The target is ferritin from Bacteroidota.

Target sequence: MLSKKLEKAIIEQIKAEEESSRLYLSMASWCEVNGFAGAAQFLFAHATEEREHALKFLYYVNDRGGHARVQALEEPVCEFKSLQAVFEQVLEHEILVTSLINNLVALSMDEKDFTTHNFLQWFVTEQIEEESLARSILDKFKLAAGEKGGLFHIDKELAGMAAAEAAAGGE

Starting minibinder sequence: SIEAIIQRIRRISARLKILAKIYAKAPGSDEGLKIRRVIRKLRLRRWFLKRELRRLAAAEGEEGDPEVLEALSQ

The predicted pose of the binder on its target:
């Protein structure tokens, strides 16, 4: 059984994950309008994944006898200085989400809710991968600095990641 | 159906074993990065399928079925 405090905290996390999804959707839309079709595909897929993270939390609350109330969302930022700036904001955002997940872990430990602690470990591992992915993409911008066609190469690589993930999702 | 969900879980688990072997050969490469994203997607999809299996098995009184228990252990 979830405590009322944990239930409320996880409901707030559902909102945070949905706002992540909306942010990545806004970034994808900007990329598409600005000619970065590969980055747009990658970020559309990432937005869908964040929606699934929100659903995973929602189902958990309900499975533990709570009621995952759906809350209002804020409008995401919609203008960016460059493709590199988009991915800098992705990393910054994922670091923020990591801190939110860590706060949930701390709360689960304070309440000795080991079931919730165990459930949260999936997200702890996921955030390691999310931050690592964002850093790897930013490293490509650093390597491409001053290279003719560097943005085109990065965009093609992002398209390739999106295509690989889409093929796996067809299972 | 319960059987359909079990088969999808088994198929994902078999593919995850193959991908883990490929990833171990070149974890820091660009190809490794793509494989990691595929592994993440499949793990998430498997979690949702296992939840669906638990709920359907409970509704049909099949929670103790050895095939169900095996699939949930994946």
């Amino acid at each position: 059984m979830l405590s009322k405090k944990l239930e409320k905290a996880i409901i707030e996390q559902i909102k945070a994950e949905e706002e992540s999804s909306r942010l990545y959707l806004s970034m994808a839309s900007w990329c598409e309008v600005n000619g970065f079709a590969g980055a747009a595909q990658f970020l559309f897929a990432h937005a869908t994944e964040e929606r699934e993270h929100a659903l995973k939390f929602l189902y958990y609350v309900n499975d533990r006898g709570g009621h995952a109330r759906v809350q209002a969302l804020e409008e995401p930022v919609c203008e960016f200085k460059s493709l590199q700036a988009v991915f800098e904001q992705v990393l910054e955002h994922e670091i923020l989400v990591t801190s939110l997940i860590n706060n949930l872990v701390a709360l689960s430990m304070d309440e000795k809710d080991f079931t919730t602690h165990n459930f949260l470990q999936w997200f702890v591992t996921e955030q390691i991968e999310e931050e690592s992915l964002a850093r790897s993409i930013l490293d490509k911008f650093k390597l491409a600095a001053g290279e003719k066609g560097g943005l085109f190469h990065i965009d093609k690589e992002l398209a390739g990641m999106a295509a690989a993930e889409a093929a796996a999702g067809g299972e | 159906s319960i059987e359909a969900i079990i088969q999808r879980i088994r198929r994902i688990s078999a593919r995850l074993k193959i991908l883990a072997k490929i990833y171990a050969k070149a974890p820091g490469s660009d190809e490794g990065l793509k494989i990691r994203r595929v592994i993440r997607k499949l793990r998430l999809r498997r979690w949702f399928l296992k939840r669906e299996l638990r709920r359907l098995a409970a509704a049909e009184g099949e929670e103790g079925d050895p095939e169900v228990l095996e699939a949930l252990s994946q």

All structures and outcomes described here are computed predictions, and none has been verified by measurement.

What does R51Y do to the starting design, in which the binder's Arg51 rests against the target's Tyr59 and forms a salt bridge with its Asp63? The edit is disfavored by the calculation, and the parent sequence stays as it is. No reliable bound arrangement emerges, so the new contacts are unknown. A likely cause is that neutral tyrosine cannot replace the charge pairing with Asp63.

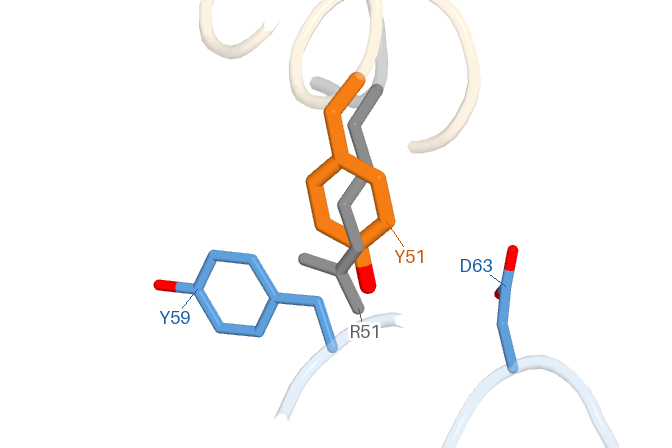
R51Y beside target Tyr59 and Asp63, with the old side chain in gray, the new one in orange and target residues in blue. Dashes in these pictures mark polar contacts in a single prediction; the text goes by what most predictions agree on, which may be fewer bonds.

How does R36K fare, given that the binder's Arg36 makes a salt bridge to target Glu129 and a hydrogen bond to target Ser132? The prediction is essentially unchanged, and the edit is not kept. Lysine loses the hydrogen bond but lies against Glu129 and preserves the salt bridge, which suggests that the charge matters more here.

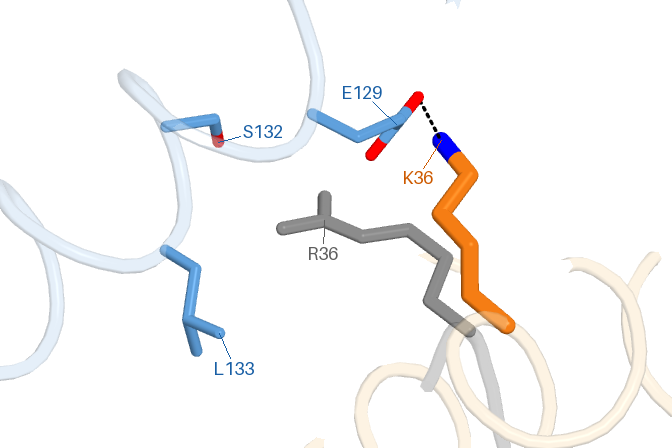
R36K with target Glu129, Ser132 and Leu133.

The binder's Leu44 sits against Glu52, His53 and Trp122 of the target, so what follows from L44Y? This variant is predicted to bind far worse and is dropped. It cannot be placed on the target with any certainty, perhaps because the aromatic ring needs more room than the leucine's neighbors allow.

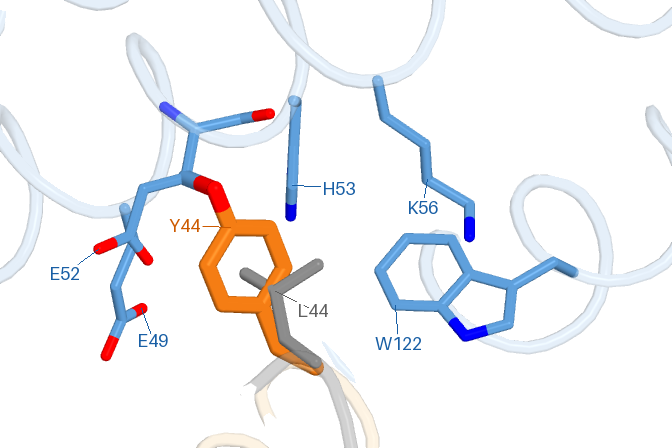
L44Y among target Glu49, Glu52, His53, Lys56 and Trp122.

What about the same exchange at the binder's Leu33, which touches target Ser136? L33Y comes out about level with the parent sequence, so leucine stays. Tyrosine keeps the contact with Ser136, and the position seems able to accommodate a ring. Binder Arg37 loses touch with target Met161, and binder Arg45 stops leaning on target Glu171, at no apparent net cost.

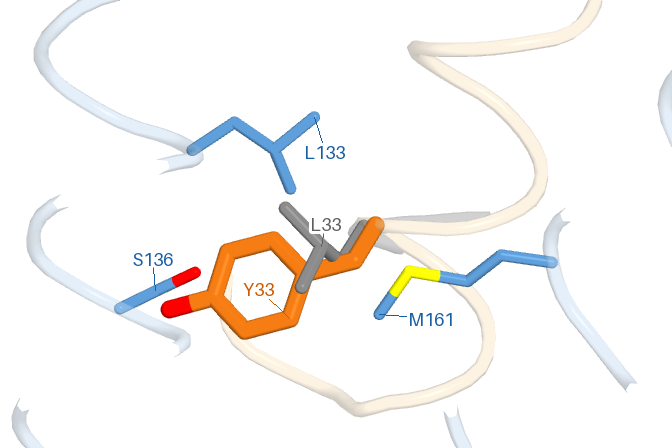
L33Y with target Leu133, Ser136 and Met161.

The binder's Lys41 pairs with the charge of target Glu52 and lies against target Glu165. What happens when K41I removes its charge? The calculation shows no clear preference, and the parent sequence is retained. Isoleucine touches the target's Glu49 and Glu165, while binder Arg37 and Arg45 give up some packing. The salt bridge therefore looks dispensable, or else the new contact makes up for it.

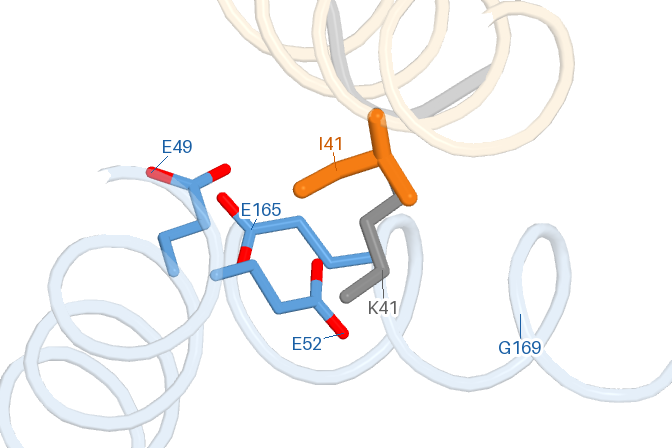
K41I with target Glu49, Glu52, Glu165 and Gly169.

What does R40K do where the binder's Arg40 forms salt bridges with the target's Glu49, Glu126 and Glu130 and also touches its Glu129? The edit is predicted to boost binding and enters the parent sequence. Lysine keeps those salt bridges and lies against target Glu129 and Leu133. Nearby, binder Arg43 now reaches target Trp122 and Thr125, with a hydrogen bond to the Trp122 backbone, although binder Arg45 no longer rests on target Glu171. The smaller cation may satisfy this acidic cluster while letting its neighbor settle onto the target.

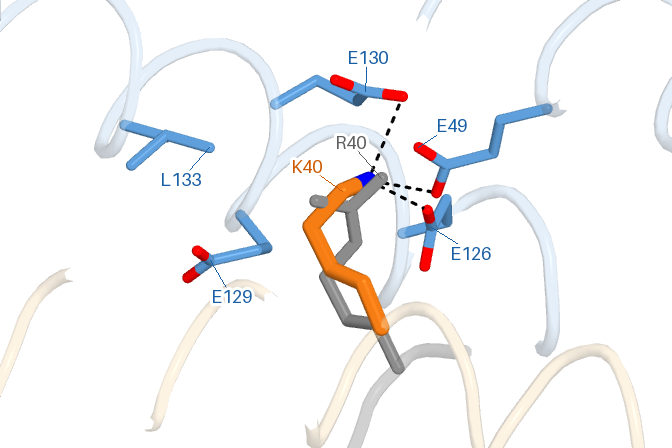
R40K among target Glu49, Glu126, Glu129, Glu130 and Leu133.

The binder's Phe48 lies across the target's Glu52, Leu55, Lys56 and Tyr59. How does F48E compare with the new parent sequence? It comes out far behind in the prediction and is discarded, with no dependable complex to inspect. Glutamate probably gives up the ring's nonpolar packing, and it may also be repelled by Glu52.

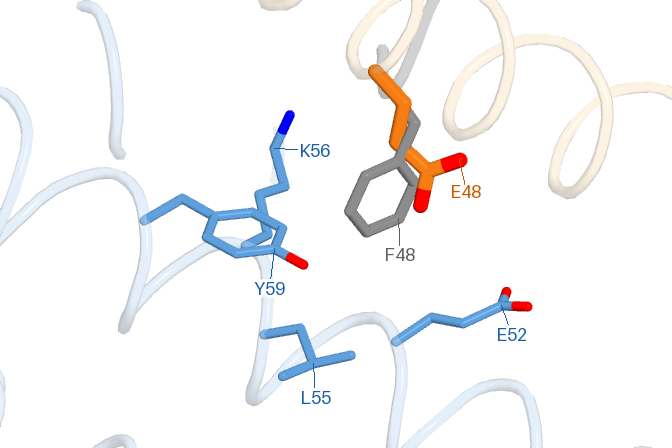
F48E with target Glu52, Leu55, Lys56 and Tyr59.

What comes of L44W, now that the binder's Leu44 touches target Lys56 as well as Glu52, His53 and Trp122? The edit is computed to be strongly unfavorable and is not adopted. As with tyrosine, no trustworthy binding geometry is found. Together these rounds suggest that a large aromatic side chain does not fit here.

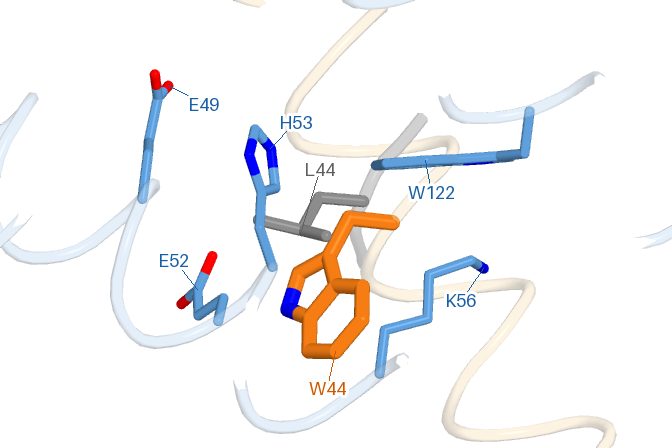
L44W among target Glu49, Glu52, His53, Lys56 and Trp122.

And if L44N replaces that same leucine, among the same neighbors, with a small polar amide? This edit is favored by the calculation and joins R40K in the parent sequence. Asparagine stays against target Glu52 and hydrogen bonds to both it and target Lys56. Meanwhile, binder Trp47 trades its contact with target Tyr59 for one with target Trp122. An amide can both donate and accept hydrogen bonds, which plausibly suits a tight space between an acid and a base better than leucine or a bulky ring does.

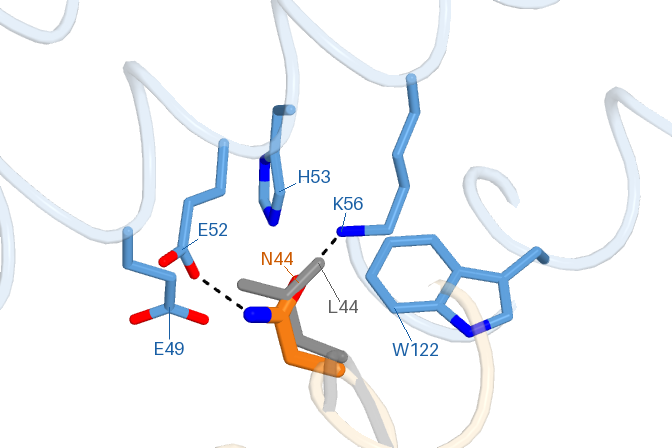
L44N among target Glu49, Glu52, His53, Lys56 and Trp122.

With the binder's Trp47 now nestled against the target's Lys56, Phe119 and Trp122, what is the effect of W47R? It is predicted to diminish binding sharply, so tryptophan stays. The variant's position on the target is too uncertain to read contacts from. Arginine is presumably a poor substitute for the broad indole ring on this aromatic patch, and it would bring a positive charge toward Lys56.

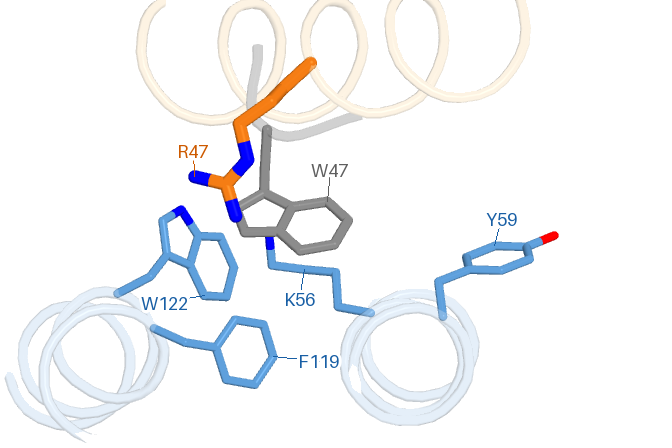
W47R with target Lys56, Tyr59, Phe119 and Trp122.

The binder's Arg43 lies along target Trp122 and Thr125 and by now also forms a salt bridge with target Glu126. What does reversing its charge with R43E do? The variant is predicted to bind worse and is set aside. Glutamate only grazes Trp122 and cannot pair with Glu126, which likely contributes to the decline. Binder Leu33 and Lys34 also lose their contacts with the target's Gly160, Met161 and Ala164. New links from binder Arg8 to target Glu171 and from binder Lys40 to target Trp122 evidently do not compensate.

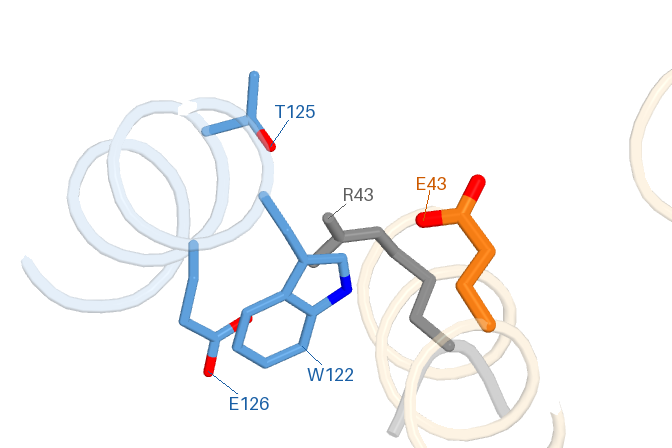
R43E with target Trp122, Thr125 and Glu126.

How does L33R turn out, given that the binder's Leu33 touches target Met161 in the current parent sequence? It is heavily disfavored by the calculation, and leucine remains. Arginine keeps the Met161 contact and gains a salt bridge to target Glu157, but it sits close to the positive charge of target Lys140. Binder Arg36 also loses a hydrogen bond to target Ser136. Since tyrosine was tolerated in an earlier parent sequence, charge repulsion is a more likely cause than size alone.

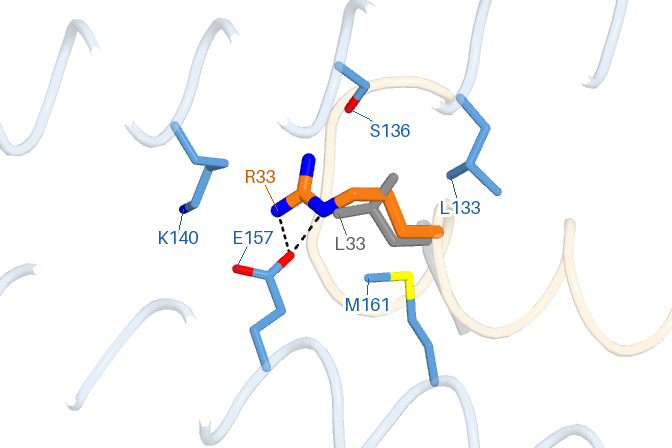
L33R with target Leu133, Ser136, Lys140, Glu157 and Met161.

What if R43I puts a branched, nonpolar side chain where the binder's Arg43 meets the target's Trp122, Thr125 and Glu126? The result falls far behind in the prediction and is not carried forward. Isoleucine merely brushes Trp122, and binder Leu33 and Lys34 again lose their packing, even as binder Lys40 gains hydrogen bonds to Thr125 and the Trp122 backbone. Both replacements point to a need for arginine's reach and charge, though the contacts do not explain why isoleucine costs more than glutamate.

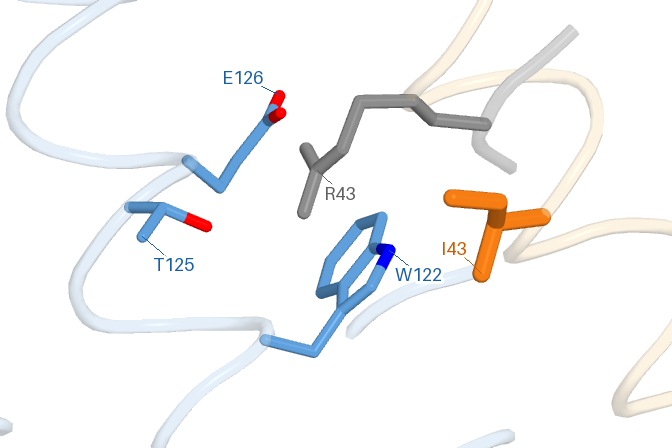
R43I with target Trp122, Thr125 and Glu126.

Tyr23, on the binder's first helix, makes no lasting contact with the target. What should we expect from Y23R? It is computed to be favorable, and the parent sequence becomes Y23R+R40K+L44N. Arginine has no consistent target contact either, but the backbone of Gly28, in the binder's loop, gains a hydrogen bond to target Lys140. The benefit may be indirect, through the way the loop sits, although the contacts do not establish this.

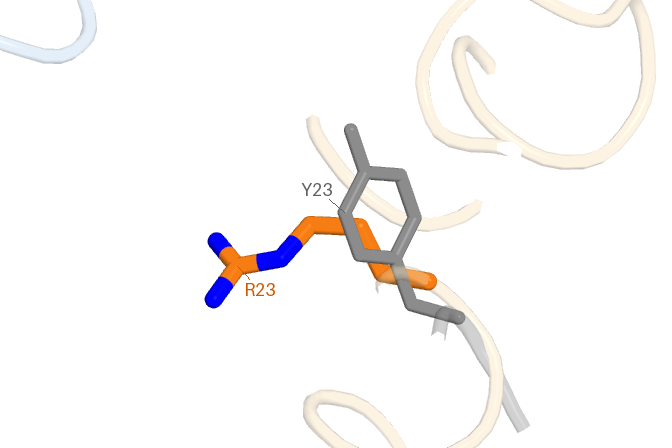
Y23R, with no target residue near enough to be drawn.

The binder's Val38 rests on the target's Ala164 and Ala168, so what happens when V38L lengthens it? The variant is predicted to bind worse, and valine is kept. Leucine holds on to Ala168 but loses Ala164. The hydrogen bond from binder Gly28 to target Lys140 disappears too, while binder Arg36 gains packing against target Glu129. The longer side chain may keep the two helices from sitting as snugly.

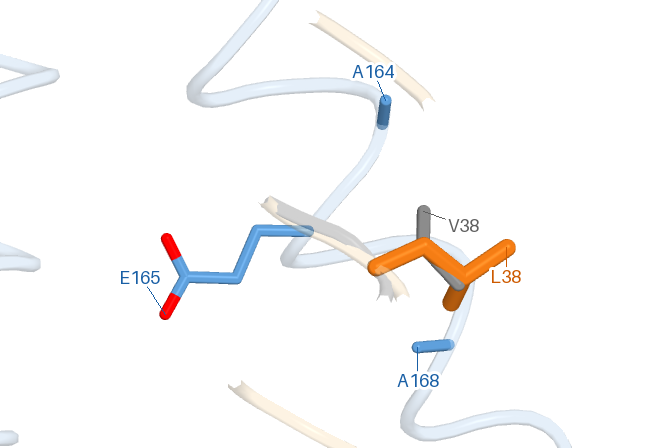
V38L with target Ala164, Glu165 and Ala168.

The best design overall is Y23R+R40K+L44N, which is predicted to bind far better than the starting design, through a confidently modelled interface.

Final sequence: SIEAIIQRIRRISARLKILAKIRAKAPGSDEGLKIRRVIKKLRNRRWFLKRELRRLAAAEGEEGDPEVLEALSQ

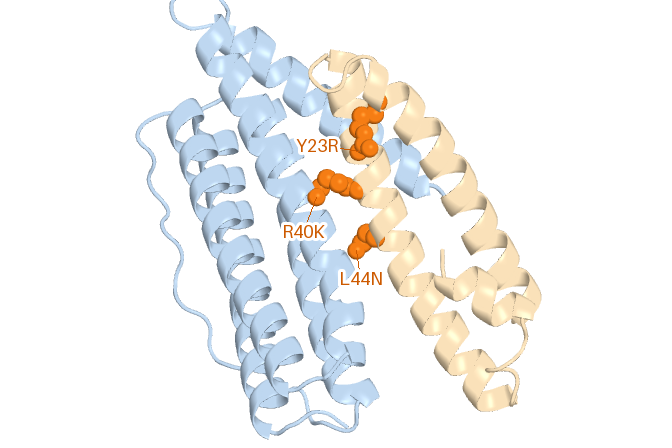
The whole final complex, with the target in pale blue, the binder in pale orange and the side chains that differ from the start as orange spheres.

For this ferritin, the predictions favor a binder whose second helix presents positive charges to an acidic surface. Lysine is preferred to arginine at binder position 40, facing target Glu49, Glu126 and Glu130. Arginine is favored at 43, beside target Trp122 and Glu126, and at 51, beside target Asp63, while either cation serves at 36. The binder's Trp47 and Phe48 appear to supply key aromatic packing against the target's Leu55, Lys56, Tyr59, Phe119 and Trp122. Compact side chains do best at binder positions 44 and 38: asparagine to hydrogen bond with target Glu52 and Lys56, and valine to meet target Ala164 and Ala168. Away from the interface, arginine is favored at binder position 23.

The predictions tolerate isoleucine at binder position 41 and tyrosine at 33. They argue against large rings at 44, leucine at 38, charged replacements for the aromatics at 47 and 48, loss of the arginines at 43 and 51, and a positive charge at 33 next to the target's Lys140.